# A nanobody against GldC, side chain by side chain

We started from a nanobody that sat across two surfaces of the bacterial gliding motility protein GldC. Every structure and outcome here was computed, with effects on binding assessed from models of the complex and never measured.

Target sequence: MTRKSEIKFVVELDEKKMPEKILWQADDAEFEGMKEAKTMMLALWDKDDSLTLGIDLWTKDMLVNEMNMHFYQMMLKLGETYRKSTSDNETAKMFDDFASEFADKVKLFEKK

Starting nanobody: EVQLVESGGGLVQAGGSLRLSCVASGITSRLYDMAWYRQPPGNERDWVATIDFLFAFYADSVKGRFTVSRDNAKNTLYLQMNSLEPEDTATYYCWDLYGRIWGQGTLVTVSS

A model of the two together, with the target as the first chain:
């Protein structure tokens, strides 16, 4: 018997068809019910077309400083995923280095 | 101040088991993107296992023998190591991806 693990997203749109709420749940998650997110950035490698299919959404209340942190964390996660899936530590480090450069550029950790 | 402290290492006979712990303090985020790495004597640090928000991932050399898990209530990451082999001898490190922080390591020695 094949074990299934479902991940479900519900995007609530306002009258202008802009994302107002992004809700999600997953069978294997450590929480019950729907959890709310301010962004959803999916990248799917399509088996038939050998292409990445992207779905990028964010709600109107997502702040620039939140987006900057989100991108920083995504870059670190991309590096780690690359390292794990390819065993290529040197190339994976490029993501880490760029994430640091990005953080400096947007002053992610500076006090004002 | 953010800190990761590993424990549970020691000397064990081949075929034996150990459970390593990594206690996190000062981290404001949950234990979502945490990993175990190991450094065999005289070698570089190698990836062992990762636990993200939903799933666990393992290096081929440990699949079926090691299990990573977390207890967010205790801010603790675990590595259950079964069917240990002499090649598993290494210092084991806990890694917090988003904090970019290593623990001090815990030594595991597997004797023949």
């Amino acid at each position: 018997m094949t074990r299934k693990s479902e991940i479900k997203f519900v995007v609530e749109l306002d009258e202008k068809k802009m994302p107002e709420k992004i809700l999600w749940q997953a069978d294997d998650a450590e929480f019950e019910g729907m959890k709310e997110a301010k962004t959803m950035m999916l990248a799917l490698w399509d088996k038939d077309d050998s292409l990445t299919l992207g779905i990028d959404l964010w709600t109107k209340d997502m702040l620039v400083n939140e987006m900057n942190m989100h991108f920083y964390q995504m870059m670190l996660k991309l590096g780690e995923t690359y390292r794990k899936s390819t065993s290529d530590n040197e190339t994976a480090k490029m993501f880490d280095d760029f994430a640091s450069e990005f953080a400096d550029k947007v002053k992610l950790f500076e006090k004002k | 101040e953010v800190q990761l402290v590993e424990s549970g290492g020691g000397l064990v006979q081949a075929g034996g088991s150990l459970r390593l712990s990594c206690v996190a303090s000062g981290i404001t985020s949950r234990l979502y993107d945490m990993a175990w790495y190991r450094q065999p004597p005289g070698n570089e640090r190698d990836w062992v296992a990762t636990i993200d928000f939903l799933f666990a991932f393992y290096a081929d050399s440990v699949k079926g023998r090691f299990t990573v898990s977390r207890d967010n209530a205790k801010n603790t990451l675990y590595l259950q190591m079964n069917s240990l082999e002499p090649e598993d001898t290494a210092t084991y490190y806990c890694w917090d991806l988003y904090g970019r922080i290593w623990g001090q390591g815990t030594l595991v020695t597997v004797s023949s």

Numbering runs sequentially along each chain, without an antibody scheme.

The nanobody's CDR2 laid F53 against target W24 and F31, and L54 against target I7, A26 and A29, in a region of strands and loops. Nearby, framework residues R70 and N72 held target E30.

The other surface was helical. There, binder D33 and D52 formed salt bridges with target K77, binder Y37 hydrogen-bonded to E80, and binder W47 and T50 leaned on K84. CDR3 added L97, Y98 and R100. Each variant was compared with the parent sequence, meaning the best design up to that point.

## The CDR2 tip and the end of CDR3

The first variant combined L54→D and F55→I in CDR2, and ranked far worse. The model could no longer place the nanobody reliably. L54 had covered a nonpolar patch, while F55 only grazed target S5, I7 and D28. A carboxylate in that patch was plausibly costly, though neither mutation was tested alone.

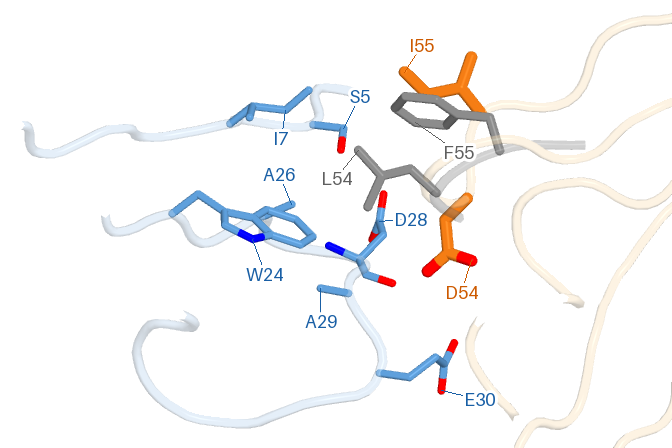
L54→D and F55→I near target I7, A26, D28 and A29, with old side chains gray, new ones orange and target residues blue. Each close-up shows one of several predicted models, with close polar atoms joined by dashes; the text follows the consensus of the predictions, so the two can differ.

With F55→L and R100→K, the modelled interface deteriorated sharply. L55 found no lasting contact, and binder L54 came away from target I7 and A26. In CDR3, lysine still lay against target L76, but traded arginine's salt bridge with D96 for a hydrogen bond to target S100. Either site could have been responsible.

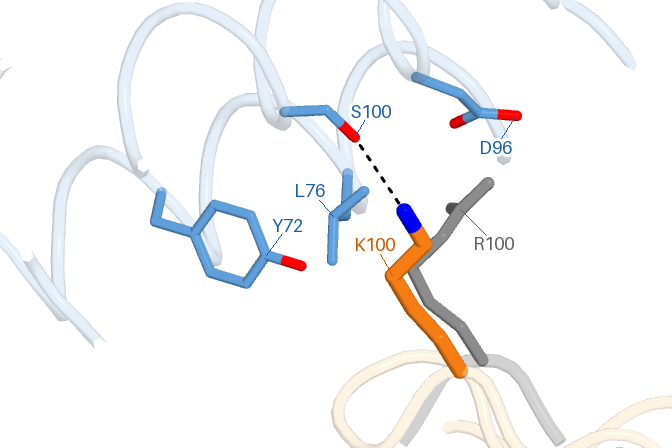
R100→K beside target L76, D96 and S100.

R100→S alone ranked worse. Arginine had offered a long stem to target L76 and a positive tip to D96, whereas the short serine just brushed target Y72 and L76. A new contact between binder F53 and target A29 did not compensate.

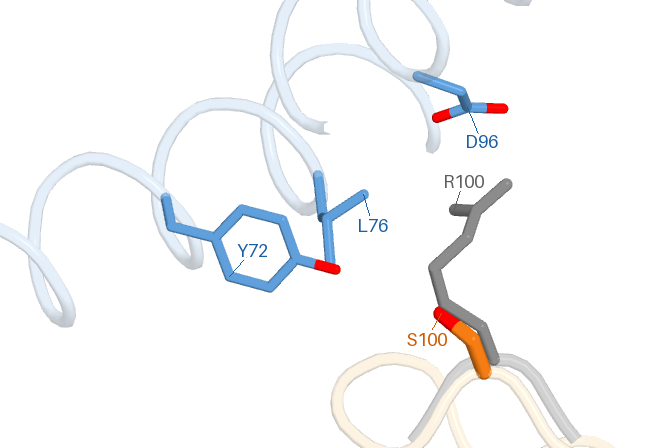
R100→S near target Y72, L76 and D96.

Predicted affinity also decreased with R100→L. Leucine kept the contact with target L76 but lost D96, so a nonpolar contact was apparently only part of what arginine supplied.

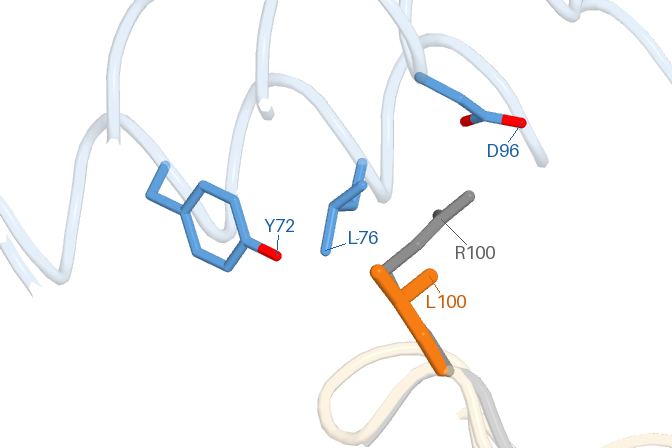
R100→L with target Y72, L76 and D96.

## The aromatic contacts

The pair F53→N and Y98→W was strongly disfavored by the calculation. In CDR3, tryptophan kept tyrosine's contact with target Q73 and added K77. In CDR2, asparagine gave up target W24 and F31 and only skimmed D28, A29 and E30. That loss seemed the likelier cause, but the pairing left it unproven.

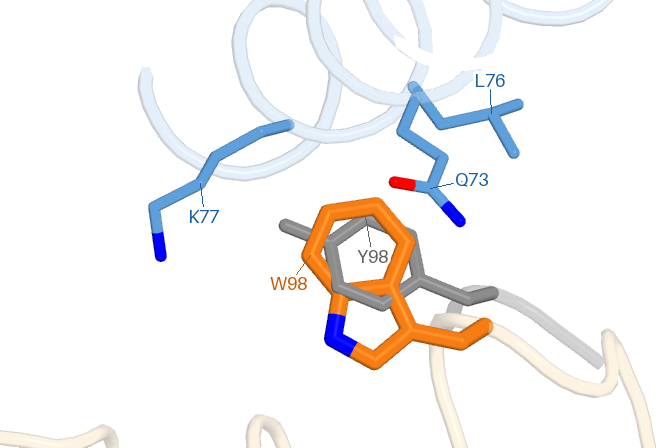
Y98→W beside target Q73, L76 and K77.

F53→L on its own was predicted to be harmless. Leucine lost target F31 but retained W24, suggesting that the position did not require an aromatic ring. Binder R100 also lost its salt bridge with target D96, so that bridge was not indispensable.

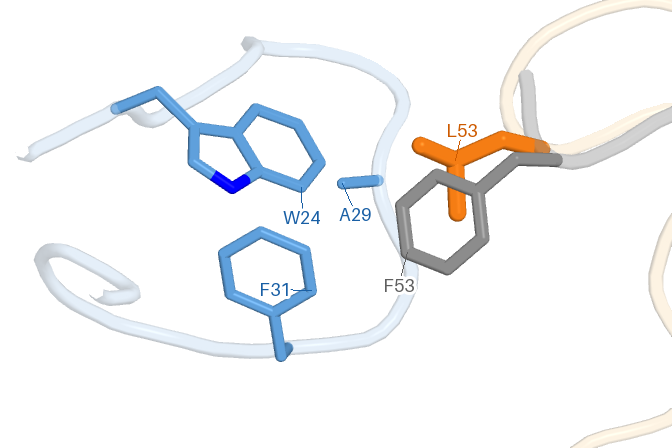
F53→L near target W24, A29 and F31.

## The central helix and its neighbors

Next came D52→E in CDR2 with W95→R in CDR3, and the variant ranked far worse. No dependable binding arrangement emerged. Glutamate lengthened a side chain already paired with target K77, while arginine put a charge in place of a large ring that had lightly touched target E80. Either could have unsettled the interface.

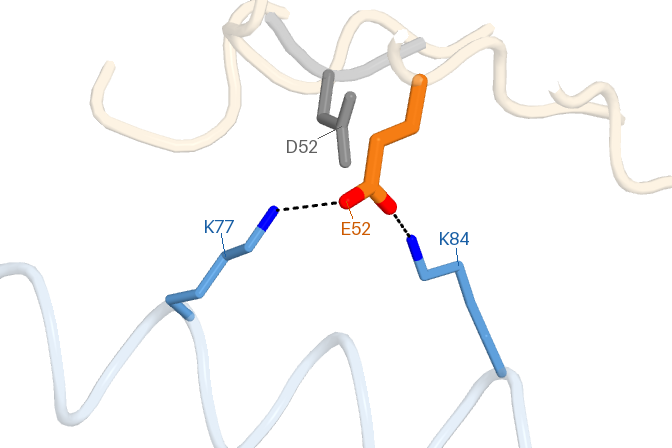
D52→E with target K77 and K84.

With T50→Y and L54→V, both in CDR2, the modelled interface improved. Threonine had reached only target K84, but the larger tyrosine spanned E80 as well; an aromatic ring can lie along the carbon stems of such charged residues. The smaller valine kept target A26 and exchanged I7 and A29 for W24 and D28.

Around it, binder F55 settled against target S5 and I7, and F53 reached A29. The loop seemed to fit more closely, although the credit could not be divided. Both mutations entered the parent sequence.

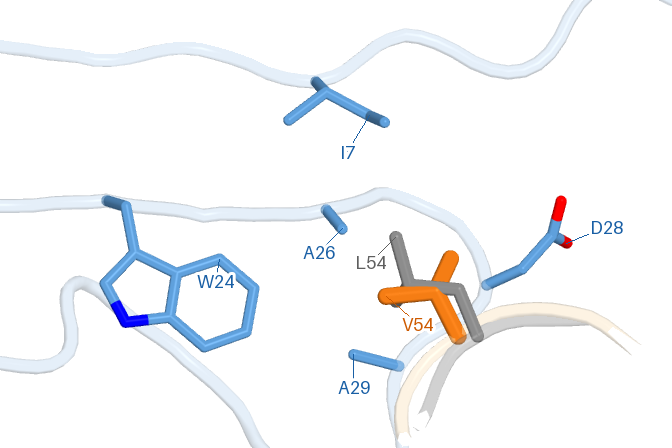
L54→V among target I7, W24, A26, D28 and A29.

In CDR3, L97→I with R100→W was predicted to be very harmful. Isoleucine kept target L76 and E80 but lost K77. Tryptophan touched L76 and D96, where arginine in this parent had rested on L76 alone, and binder Y50 gained a hydrogen bond to target K77. These contacts did not explain so large a decline.

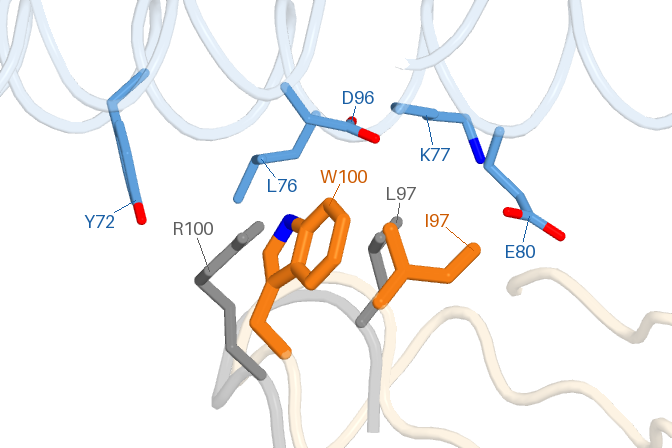
L97→I and R100→W near target L76, K77, E80 and D96.

D33→E in CDR1 left predicted affinity about the same. Glutamate preserved the salt bridge with target K77 and also lay against that lysine, so either acid appeared to serve. The parent sequence kept aspartate.

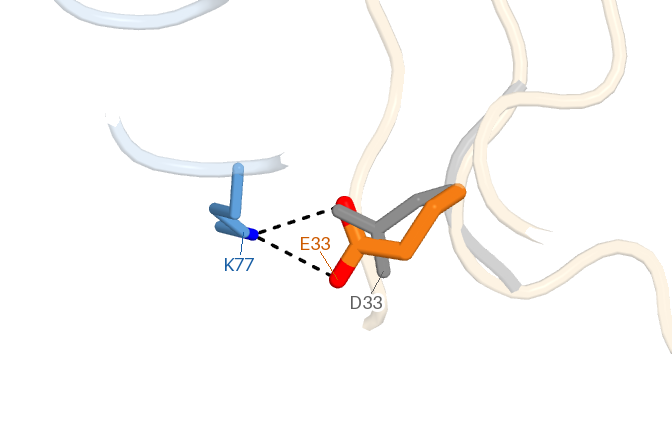
D33→E beside target K77.

L97→V was likewise neutral and was not retained. The shorter side chain lost target L76 and K77, keeping E80, and binder F53 slipped off target A29. Meanwhile, binder Y37 reached target R83 and binder W95 hydrogen-bonded to E80, perhaps offsetting the losses.

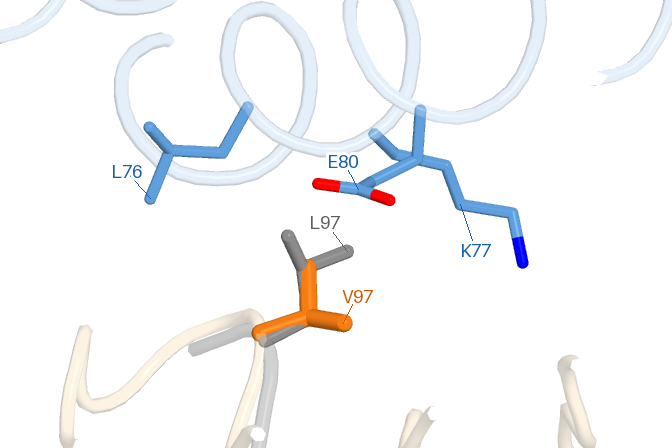
L97→V with target L76, K77 and E80.

When L97→I was paired with Y98→D, the ranking fell steeply. The prediction produced no trustworthy placement. Aspartate removed the ring that had lain against target Q73 and introduced a charge, a plausible cause. However, isoleucine had now appeared in two poor variants and could not be cleared.

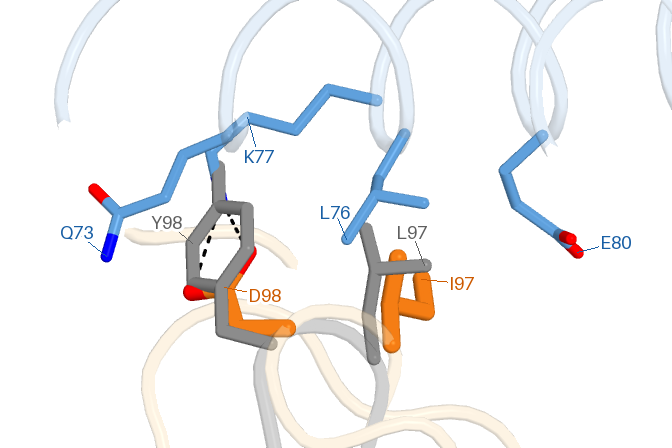
L97→I and Y98→D near target Q73, L76, K77 and E80.

## CDR2 between helix and strands

The calculation heavily disfavored Y50→L with V54→P. Leucine made only glancing contact with target E80 and K84, and proline touched A29 in place of W24, A26 and D28. Binder Y37 also lost its hydrogen bond to target E80, and binder F57 its contact with K84. Both surfaces seemed to have loosened.

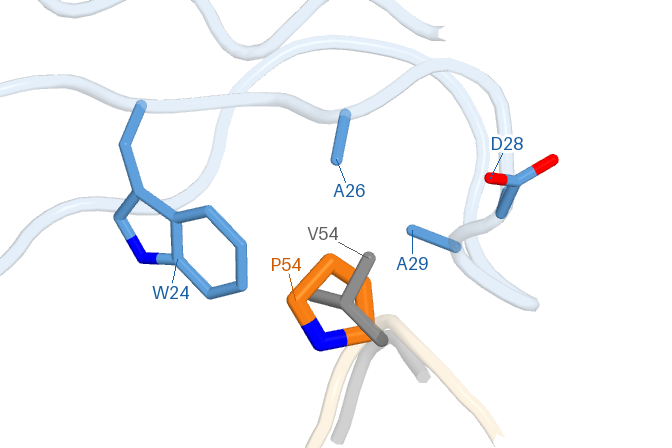
V54→P near target W24, A26, D28 and A29.

V54→I with L97→V ranked about level with the parent sequence, which stayed unchanged. I54 kept target A26 and D28 but lost W24, and binder F55 left I7. V97 held target L76 and E80 without K77, while binder Y37 gained a hydrogen bond to R83. Since L97→V alone had been neutral, position 54 appeared to tolerate isoleucine.

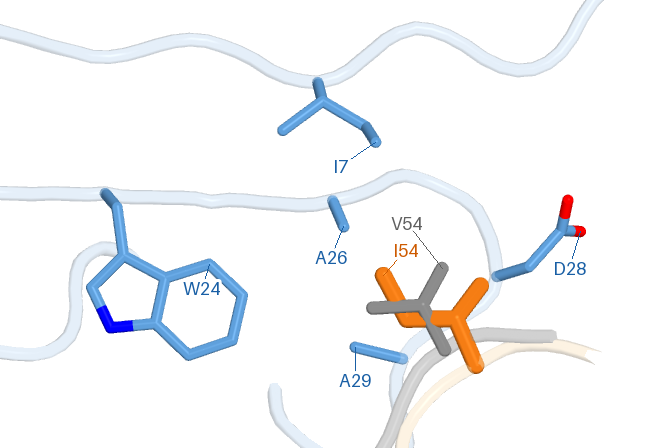
V54→I among target I7, W24, A26, D28 and A29.

Predicted affinity decreased greatly with D52→E and V54→T. Glutamate kept the bridge to target K77 and even added one to K84. Threonine, shaped like valine but polar, retained only D28. Binder F53 exchanged target F31 for A26, and F55 lost S5. A hydroxyl may have suited this patch poorly, or the longer acid may have displaced the loop.

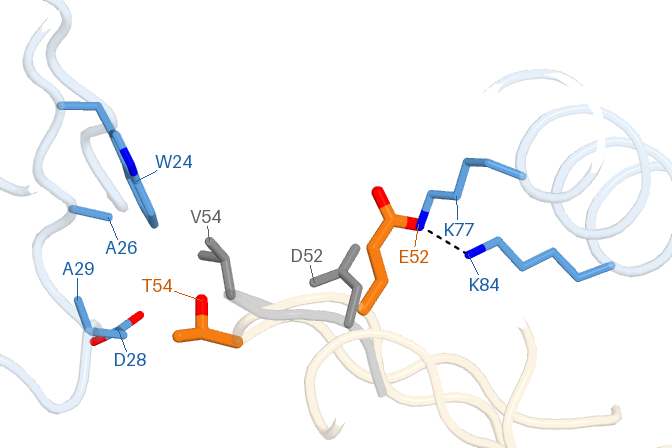
D52→E and V54→T with target W24, A26, D28, K77 and K84.

## The helical face and the E30 loop

A56→T in CDR2 with Y98→F in CDR3 was favored by the calculation. Neither alanine nor threonine at position 56 made a persistent target contact. Phenylalanine, lacking tyrosine's hydroxyl, still lay against target Q73, and binder R70 lost its salt bridge with E30. The contacts offered no clear reason for the gain, and both mutations were carried forward.

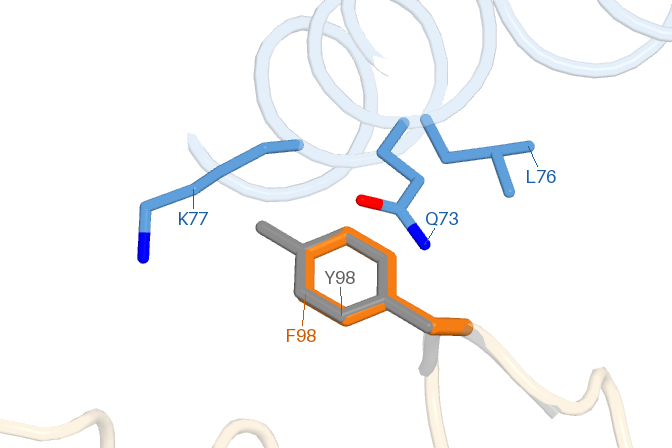
Y98→F beside target Q73, L76 and K77.

F53→P ranked better and joined the parent sequence. Phenylalanine had touched target W24, A29, F31 and K35. With proline those contacts disappeared, and the backbone at this position hydrogen-bonded to the backbone of target E30. Binder R30 and R70 both gained salt bridges with E30, and V54 reached target A29.

Proline restricts backbone shape, so it may have held CDR2 in a form that suited this target loop. That would explain how a smaller side chain could help.

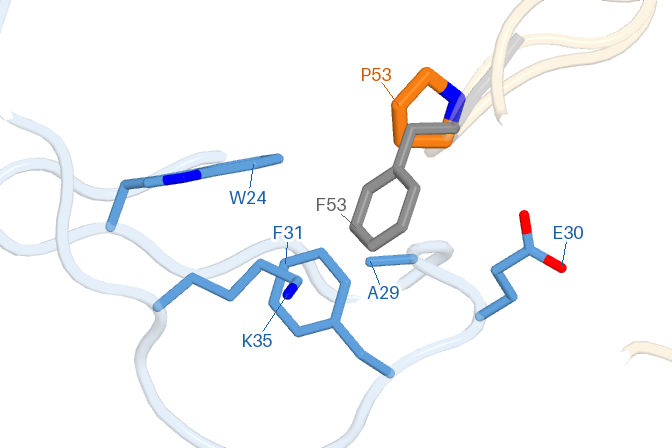
F53→P near target W24, A29, E30, F31 and K35.

R30→K in CDR1 made little difference to the predicted affinity, and arginine stayed. Lysine lost the salt bridge with target E30 and found no stable replacement, suggesting that this particular bridge contributed little.

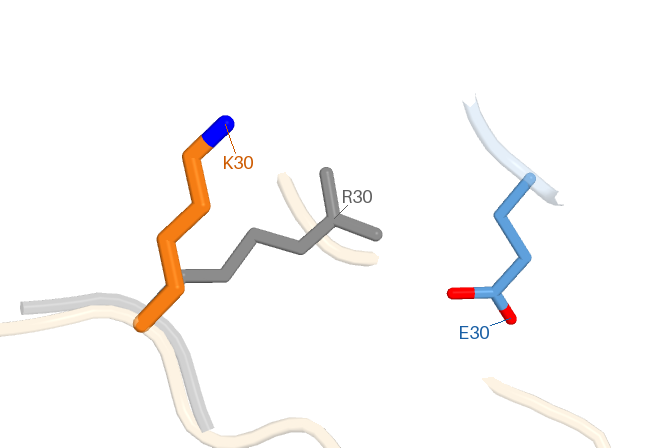
Binder R30→K beside target E30.

## What GldC asks of a binder

The best design carried T50→Y, F53→P, L54→V, A56→T and Y98→F. It ranked far better than the start, and its interface was predicted with confidence.

Final nanobody: EVQLVESGGGLVQAGGSLRLSCVASGITSRLYDMAWYRQPPGNERDWVAYIDPVFTFYADSVKGRFTVSRDNAKNTLYLQMNSLEPEDTATYYCWDLFGRIWGQGTLVTVSS

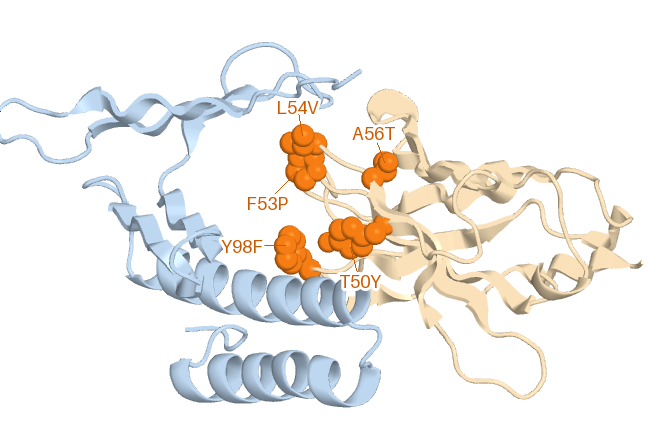
The final complex, with the target pale blue, the binder pale orange and side chains that differ from the start as orange spheres.

On the helical surface, the predictions favored acids facing target K77: aspartate or glutamate at binder position 33, and aspartate at 52. They also favored aromatic cover, with binder Y50 across target E80 and K84, supported by Y37, W47 and F57, and binder F98 against target Q73, L76 and K77. Position 97 accepted leucine or valine. At 100, arginine outranked serine and leucine, and finally lay against target L76 while hydrogen-bonding to target S100.

On the strands and loops, the predictions favored a compact, nonpolar CDR2 tip. That meant proline at 53 for the backbone contact with target E30, valine or isoleucine at 54 over A26 and D28, and F55 against target I7. Framework R70 and N72 completed the hold on E30.

The models argued against shortening R100 to serine or leucine. They also suggested caution with polar residues at 53 and 54, proline at 54, leucine at 50, glutamate at 52, isoleucine at 97 and aspartate at 98, although these were seen only in paired mutations. An extra salt bridge did not by itself guarantee a better prediction.